Substitutions in a helical minibinder against a HigA antidote protein

The binder covers a surface of mixed character on the HigA-family addiction module antidote protein from Pseudomonadota. It spans an extended N-terminal segment rich in isoleucine, a helical stretch bearing acidic side chains, and part of a helix nearer the C-terminus. The binder has 90 residues arranged in three helices. All structures here are models, and each verdict on binding comes from computation, not measurement.

Target sequence: MSIPVEDLPLIDFSDIIDPTADRTPLIHPGEILQEDFLKPLGISQYALAKAIGVSPRRINEIVKGQRGMTTDTALRLAAFFGTDPQSWLNLQNHYDMEQARDVMADILARIPHYERLAA

Starting binder: SKSPKEILEERLERFKKLVQSFIEKVKKKDDDDDDDDDYLEALAAIITSAHRRLYEKLQKLDDGDPDIKEIKEQLVLYYSFFKQIYDKLN

Predicted structure:
């Protein structure tokens, strides 16, 4: 899936994007779980935990953004909701990558490219 | 407790945020990064499902209430922005 960046200005976003904002807040997969699955379907965190065989504390921590979505949890959620487990992992990977880039910028700048080691 | 109309308004605001996040990510995506494409497809599926559920609820309600009518119009508008961009990606 790709769209040339130059085509984006042809679509007027002014009604739906704050043009002064530098970044959109990151969305944790737990926020997706709570806001876009549990709430619309009327399913409590406790009922979900019981149905998929995990502790209610694990579900609560995921929803609060305090615990990451693992492969095990993604598979259980996909089975329960009838969704693709890879989609849960793609949401988590994106969140982790964006968080890590900000935190690790100085560390990564110090790592030499392998070609410079040969010099 | 929240009224049924307040719940619908909150669902609309959530839907708007999902669409805004999708558009911002498309605007900033790295064309060489397959992870961005995977994320956008996951988010698109969520937007599509959220639209269908909210649209179905609103179709059951009386259009005579101006607040309900406004929610319907905003849902249609934001979904059209999402679809225009999503269709260009595919």
């Amino acid at each position: 899936m790709s769209i040339p960046v130059e085509d984006l200005p042809l679509i007027d976003f002014s009604d739906i994007i704050d043009p002064t904002a530098d970044r959109t807040p990151l969305i944790h997969p737990g926020e997706i779980l709570q806001e876009d699955f549990l709430k619309p379907l009327g399913i409590s965190q406790y009922a979900l935990a019981k149905a998929i065989g995990v502790s209610p504390r694990r579900i609560n921590e995921i929803v609060k953004g305090q615990r990451g979505m693992t492969t095990d949890t993604a598979l259980r959620l996909a089975a329960f909701f009838g969704t693709d487990p890879q989609s849960w992992l793609n949401l988590q990977n994106h969140y982790d990558m964006e968080q890590a880039r900000d935190v690790m910028a100085d560390i990564l700048a110090r790592i030499p490219h392998y070609e410079r080691l040969a010099a | 407790s929240k009224s049924p109309k307040e719940i619908l308004e909150e669902r609309l605001e959530r839907f708007k945020k999902l669409v805004q996040s999708f558009i911002e990510k498309v605007k900033k995506k790295d064309d060489d990064d397959d992870d961005d494409d995977d994320y956008l497809e996951a988010l698109a599926a969520i937007i599509t499902s959220a639209h269908r559920r909210l649209y179905e609820k609103l179709q059951k309600l009386d259009d005579g209430d101006p607040d309900i009518k406004e929610i319907k119009e905003q849902l249609v508008l934001y979904y059209s922005f999402f679809k225009q961009i999503y269709d260009k990606l595919n």

Each step is compared with the reference, the best design up to that point, which is initially the starting binder.

The first step, Y39S/E41Y, ranks far worse. In the reference, binder helix 2 rests Tyr39 against the target's Leu91 and His94, and Glu41 against its Met1. Serine removes a broad packing surface while tyrosine adds bulk nearby. Either could be responsible, and the variant cannot be placed reliably on the target.

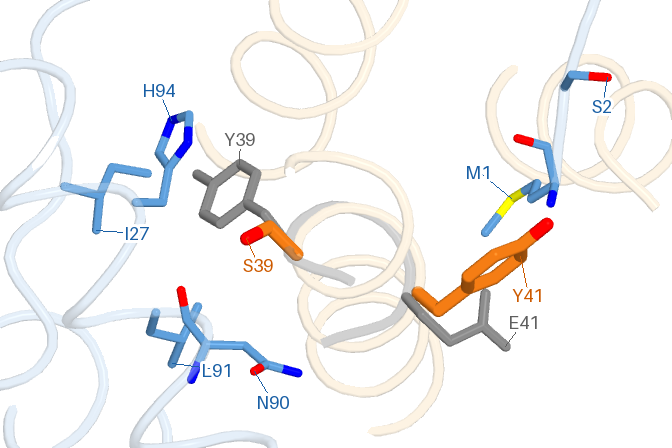
Y39S/E41Y laid onto the reference pose near target Met1, Leu91 and His94, with old side chains gray, new ones orange and target residues blue. Only one of the repeated predictions is pictured each time, with dashes for its possible hydrogen bonds; a bond that most other predictions lack is treated as absent in the text.

With L18I/V26L, the modelled interaction gets much weaker. In binder helix 1, Leu18 packs against target Asp36 and Val26 against target Leu8, whereas their replacements only graze the target. Both substitutions preserve hydrophobicity, so side-chain shape may matter here. A new hydrogen bond from binder Tyr78 to the backbone of target Ile16 does not compensate.

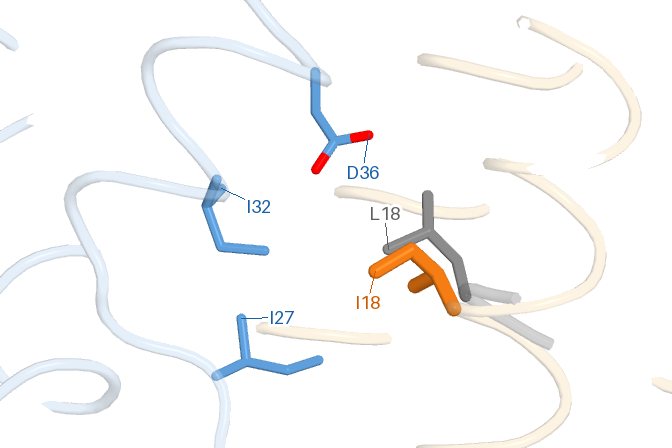
L18I beside target Ile27, Ile32 and Asp36.

S21A/K29L leaves the ranking essentially unchanged. Alanine, like serine, only brushes target Thr24 and Ile27. Leucine at binder loop position 29 gives up a hydrogen bond to the backbone of target Met1, which therefore appears dispensable. The reference is retained.

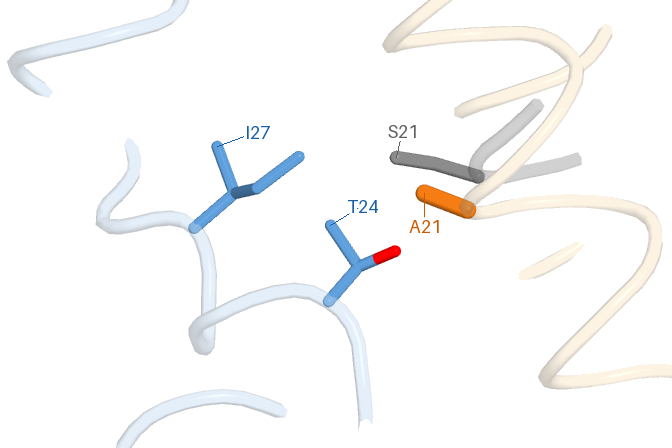
S21A near target Thr24 and Ile27.

L18Y/L89V is predicted to impair binding. Binder Tyr18 reaches further than leucine, adding packing on target Ile27 and Ile32 and a hydrogen bond to Asp36. However, binder Arg14 loses its salt bridge to that aspartate and forms one with target Glu35, while the shorter Val89 in helix 3 loses target Ser2. The ring may gain its contacts at its neighbour's expense.

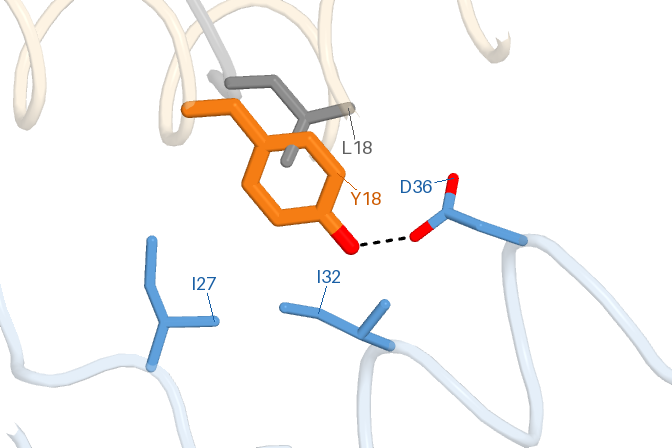
L18Y among target Ile27, Ile32 and Asp36.

The variant D37H/K88L falls far lower in the ranking and has no dependable binding geometry. In the reference, binder Asp37 lies against target Met1, and Lys88 against target Ile3 and Ile11. Leucine might seem suited to isoleucines, but lysine also offers a hydrocarbon stem, with greater reach. Its effect cannot be separated from that of the histidine.

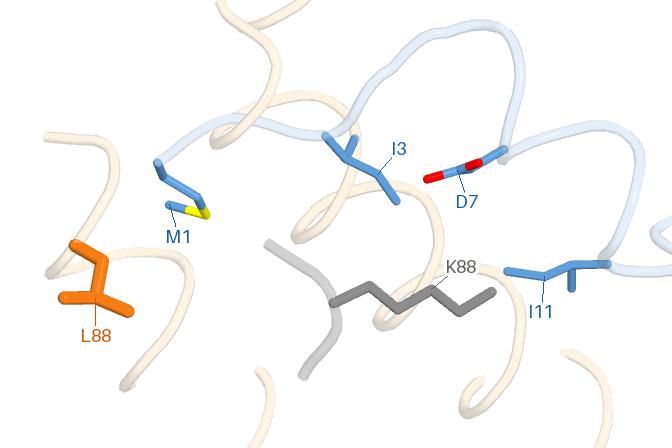
K88L laid onto the reference pose near target Met1, Ile3, Asp7 and Ile11.

L18K/E24D also ranks far worse, and its placement is uncertain. Lysine could in principle pair with target Asp36, which binder Leu18 touches, but it would bring charge close to the target's Ile27 and Ile32. Aspartate shortens the stem with which binder Glu24 lies along target Ile17 and Thr24.

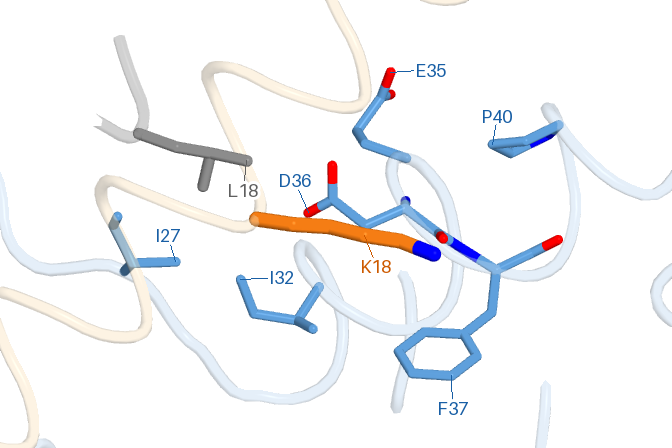
L18K laid onto the reference pose near target Ile27, Ile32 and Asp36.

For L18F/E41Q, predicted binding drops sharply. Phenylalanine extends the packing of binder position 18 from target Asp36 to Ile27 and Ile32, but Gln41 no longer holds target Met1. Further along binder helix 1, Ile23, Lys25 and Val26 lose packing on target Ile16, His94 and Leu8, respectively. A fuller local fit may come with poorer seating of the helix.

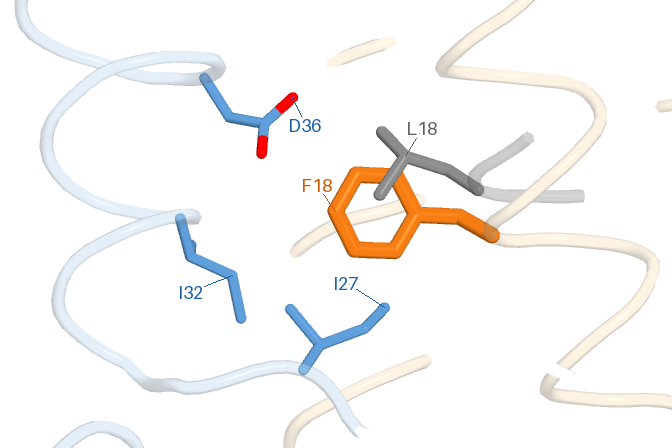
L18F against target Ile27, Ile32 and Asp36.

R14N/K88I makes the modelled interaction much weaker. Binder Arg14 packs on target Glu31 and Glu35 and forms salt bridges with Glu31 and Asp36. The short, neutral asparagine offers only a hydrogen bond to Asp36. Binder Ile88 keeps target Ile3 but loses Ile11. Lost charge pairing is a plausible cause, although both sites are diminished.

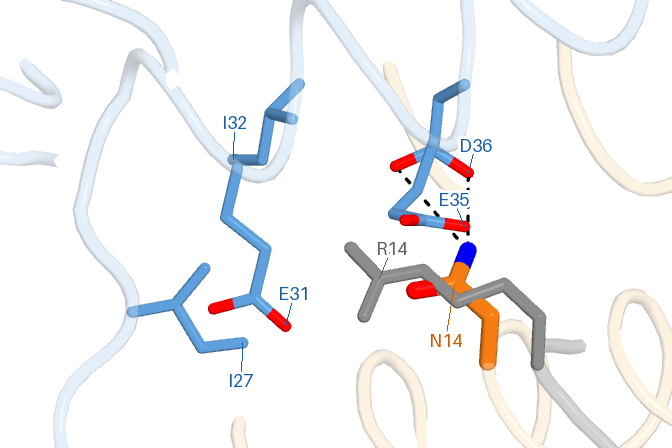
R14N facing target Glu31, Glu35 and Asp36.

E24Y/R53K ranks level with the reference and is not kept. Binder Tyr24 preserves the glutamate's packing on target Ile17 and Thr24, adds Ala21, and hydrogen-bonds to the backbone of Asp18. In binder helix 2, Lys53 loses the arginine's hydrogen bond to the backbone of target Asp36. Gain and loss may cancel, or both may be small.

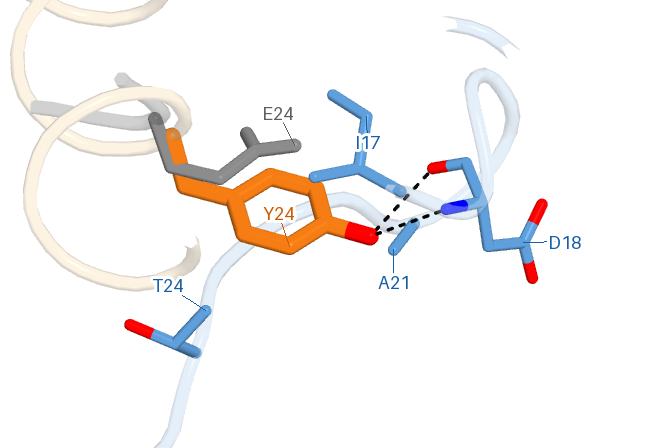
E24Y beside target Ile17, Asp18, Ala21 and Thr24.

E24S/Y78W likewise makes no appreciable difference to the ranking, and the reference stands. Binder Ser24 trades packing for a hydrogen bond to target Thr24. Binder Trp78 still lies on target Ile16 but loses the tyrosine's bond to the backbone of Asp15. Position 24 thus seems to accept very different sizes in this background.

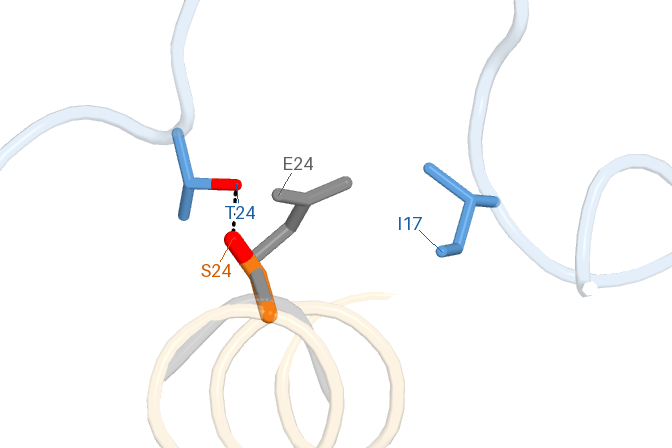
E24S near target Ile17 and Thr24.

R14A/Y39F is predicted to impair binding severely, and no trustworthy complex emerges. Alanine cannot form binder Arg14's salt bridges to target Glu31 and Asp36. Phenylalanine retains the ring that binder Tyr39 sets against target Leu91 and His94. The arginine is the more obvious loss, but the missing hydroxyl cannot be discounted.

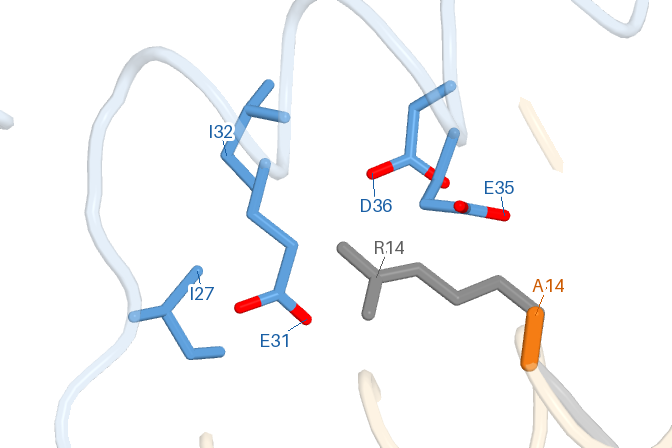
R14A laid onto the reference pose near target Glu31, Glu35 and Asp36.

L18F/K88R ranks far lower, with the binder's position again unresolved. Phenylalanine enlarges the side chain next to target Asp36, and arginine puts a broader charged group near target Ile3 and Ile11. Both variants containing L18F fare badly, but so do the earlier replacements of binder Lys88, so the cause remains ambiguous.

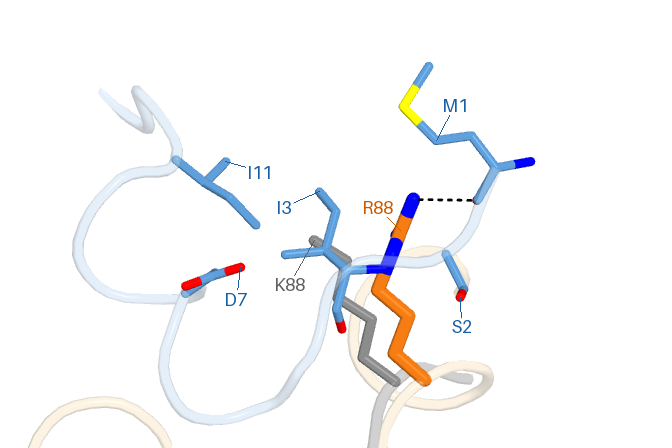
K88R near target Ile3, Asp7 and Ile11.

R11L/R14W leaves the modelled interaction far weaker and the pose in doubt. In the reference, binder Arg11 touches target Pro40 while Arg14 engages the neighbouring acids. Two hydrophobic replacements strip positive charge from this end of helix 1, probably leaving the target's carboxylates without suitable partners.

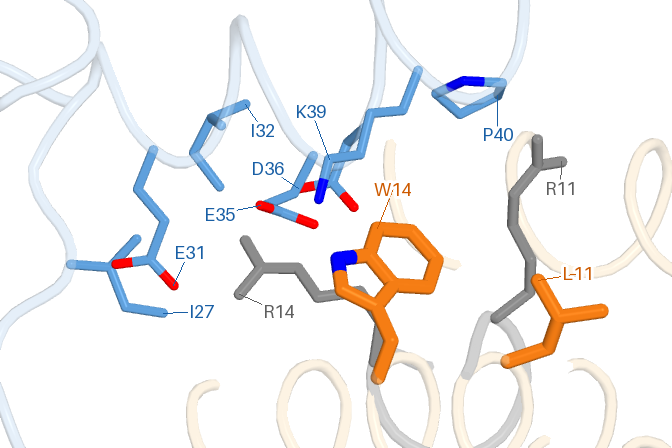
R11L/R14W laid onto the reference pose near target Glu31, Glu35, Asp36 and Pro40.

S21K/D36L ranks better. Where binder Ser21 scarcely reaches the target, lysine hydrogen-bonds to Thr24 and the backbone of Pro25 and packs on Ile27. Binder Glu24 also gains a hydrogen bond to target Thr24, though a few contacts elsewhere lapse. Binder Leu36, like the aspartate before it, only skims target His94. The contacts point to lysine's long stem and polar tip, but removing a charge from the binder's aspartate-rich stretch may also help. Both substitutions enter the reference.

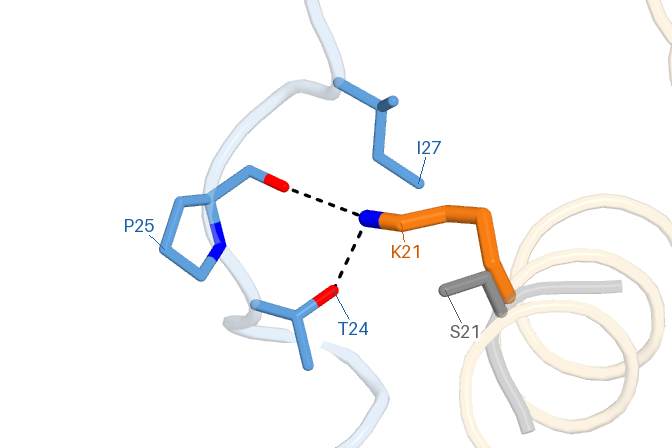
S21K beside target Thr24, Pro25 and Ile27.

Against this new reference, R14P/L36F ranks far worse and yields no credible pose. Proline removes binder Arg14's salt bridges to target Glu31 and Asp36 and is likely to distort helix 1. Binder position 36 has only marginal contact with target His94, making phenylalanine the less likely cause.

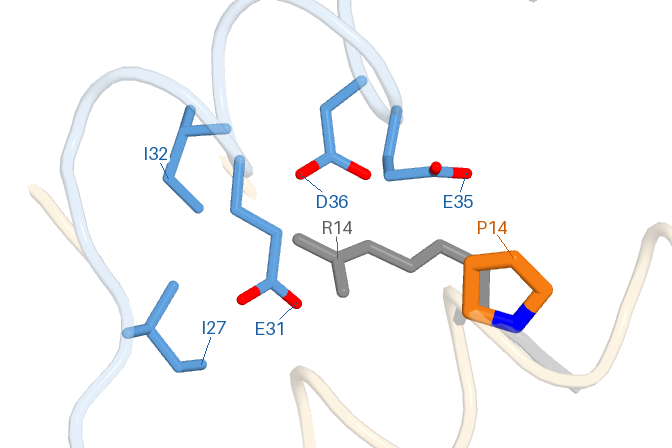
R14P laid onto the reference pose near target Glu31, Glu35 and Asp36.

E24S/A42V is expected to impair binding greatly, and the prediction settles on no clear arrangement. Binder Ala42 sits against target Ser87 and Leu91, where a branched valine may not fit. Since E24S was tolerated earlier, suspicion falls on the valine. Binder Glu24 now hydrogen-bonds to target Thr24, however, and may matter more in this background.

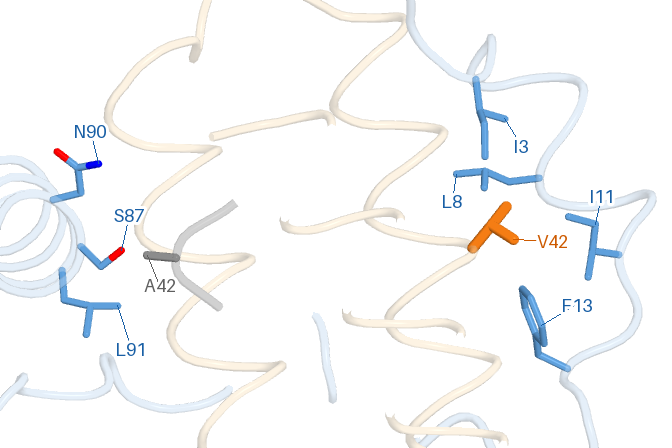
A42V laid onto the reference pose near target Ser87, Asn90 and Leu91.

Under K17E/Q84R, the modelled interaction weakens greatly. Neither binder position holds a persistent contact with the target before or after substitution, so the contacts do not explain the result.

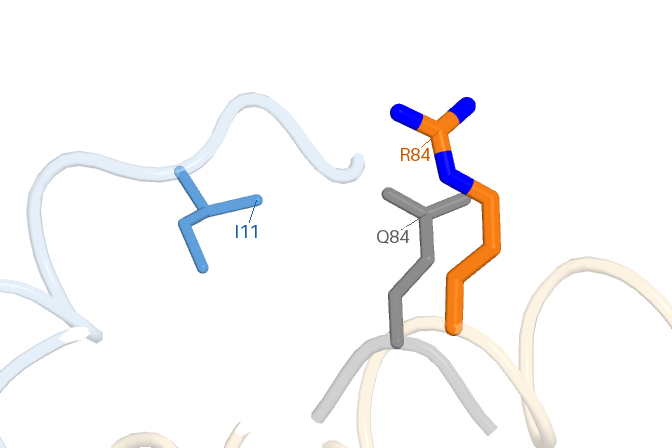
Q84R shown with target Ile11.

Y39V/K88Q ranks much lower. Binder Val39 keeps target His94 but loses Leu91, and Gln88 leaves target Ile3 and Ile11 for a glancing contact with Pro9. The binder shifts, and its Lys21 loses its hold on target Thr24, Pro25 and Ile27. The two original side chains may help set the register of the whole interface.

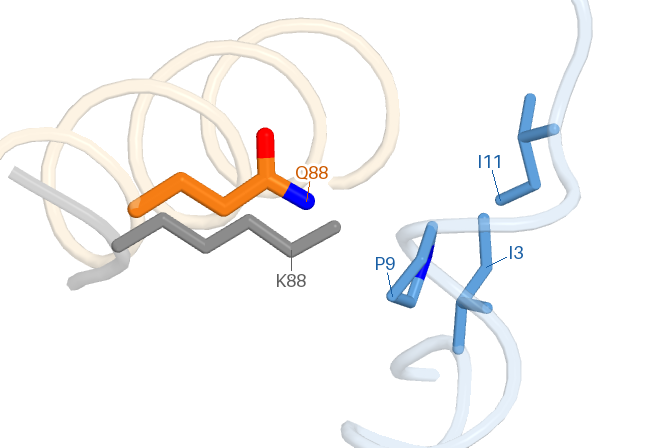
K88Q near target Ile3, Pro9 and Ile11.

I46V/F81K is predicted to improve binding. The smaller binder Val46 retains target Ile32 and Asp36 but releases Leu91. In helix 3, Lys81 gives up the phenylalanine's packing on target Phe13, keeps Ile16, and adds a salt bridge to Asp15 and a hydrogen bond to the backbone of Asp12. Lysine plausibly suits this mixture of hydrophobic and acidic groups, although its contribution is not isolated from valine's. Both substitutions are carried forward.

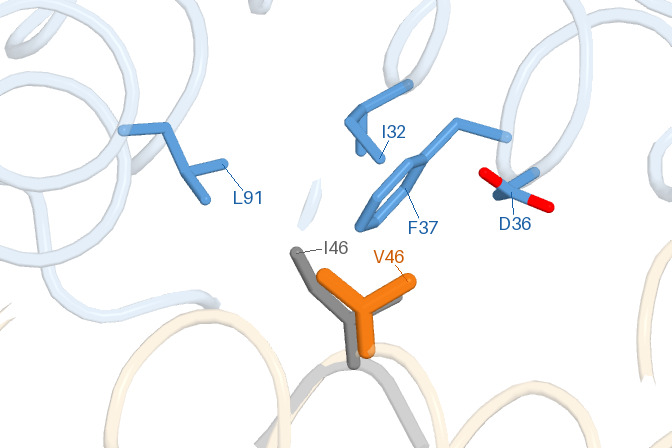
I46V among target Ile32, Asp36, Phe37 and Leu91.

The best design overall is therefore S21K/D36L/I46V/F81K, which ranks better than the starting binder and has a confidently predicted interface.

Final binder: SKSPKEILEERLERFKKLVQKFIEKVKKKDDDDDDLDDYLEALAAVITSAHRRLYEKLQKLDDGDPDIKEIKEQLVLYYSKFKQIYDKLN

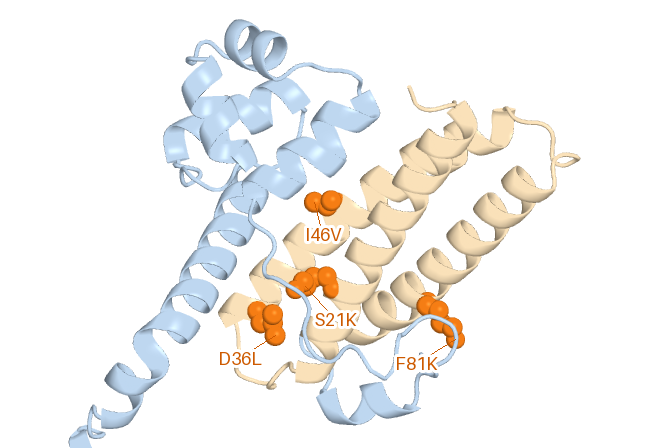
The final complex, with the target pale blue, the binder pale orange and the side chains that differ from the start as orange spheres.

The predictions favor a binder that meets this target's acids and hydrophobic loops with long, basic side chains, though every inference rests on paired substitutions. In the final model, binder Arg14 pairs with target Glu31 and Asp36, Arg11 with Glu35, and Lys25 with Glu98. Binder Lys21 and Lys81 each combine packing on an isoleucine with polar bonds to the target's N-terminal segment, and Lys88 lies against target Ile11. Close packing comes from binder Leu18 on target Asp36, Val46 on Ile32, Tyr39 and the small Ala42 on Leu91, and Ile23 and Ile85 on Phe13.

Binder positions 24, 29, 53 and 78 appear more permissive. The changes to avoid are replacements of binder Arg14, Leu18, Tyr39 or Lys88, since every variant carrying one ranks lower, and probably added bulk at position 42. Larger hydrophobic residues bring no predicted advantage merely by touching more of the target. The predictions instead favor preserving the existing fit and using side chains that reach both its nonpolar surface and the polar groups alongside.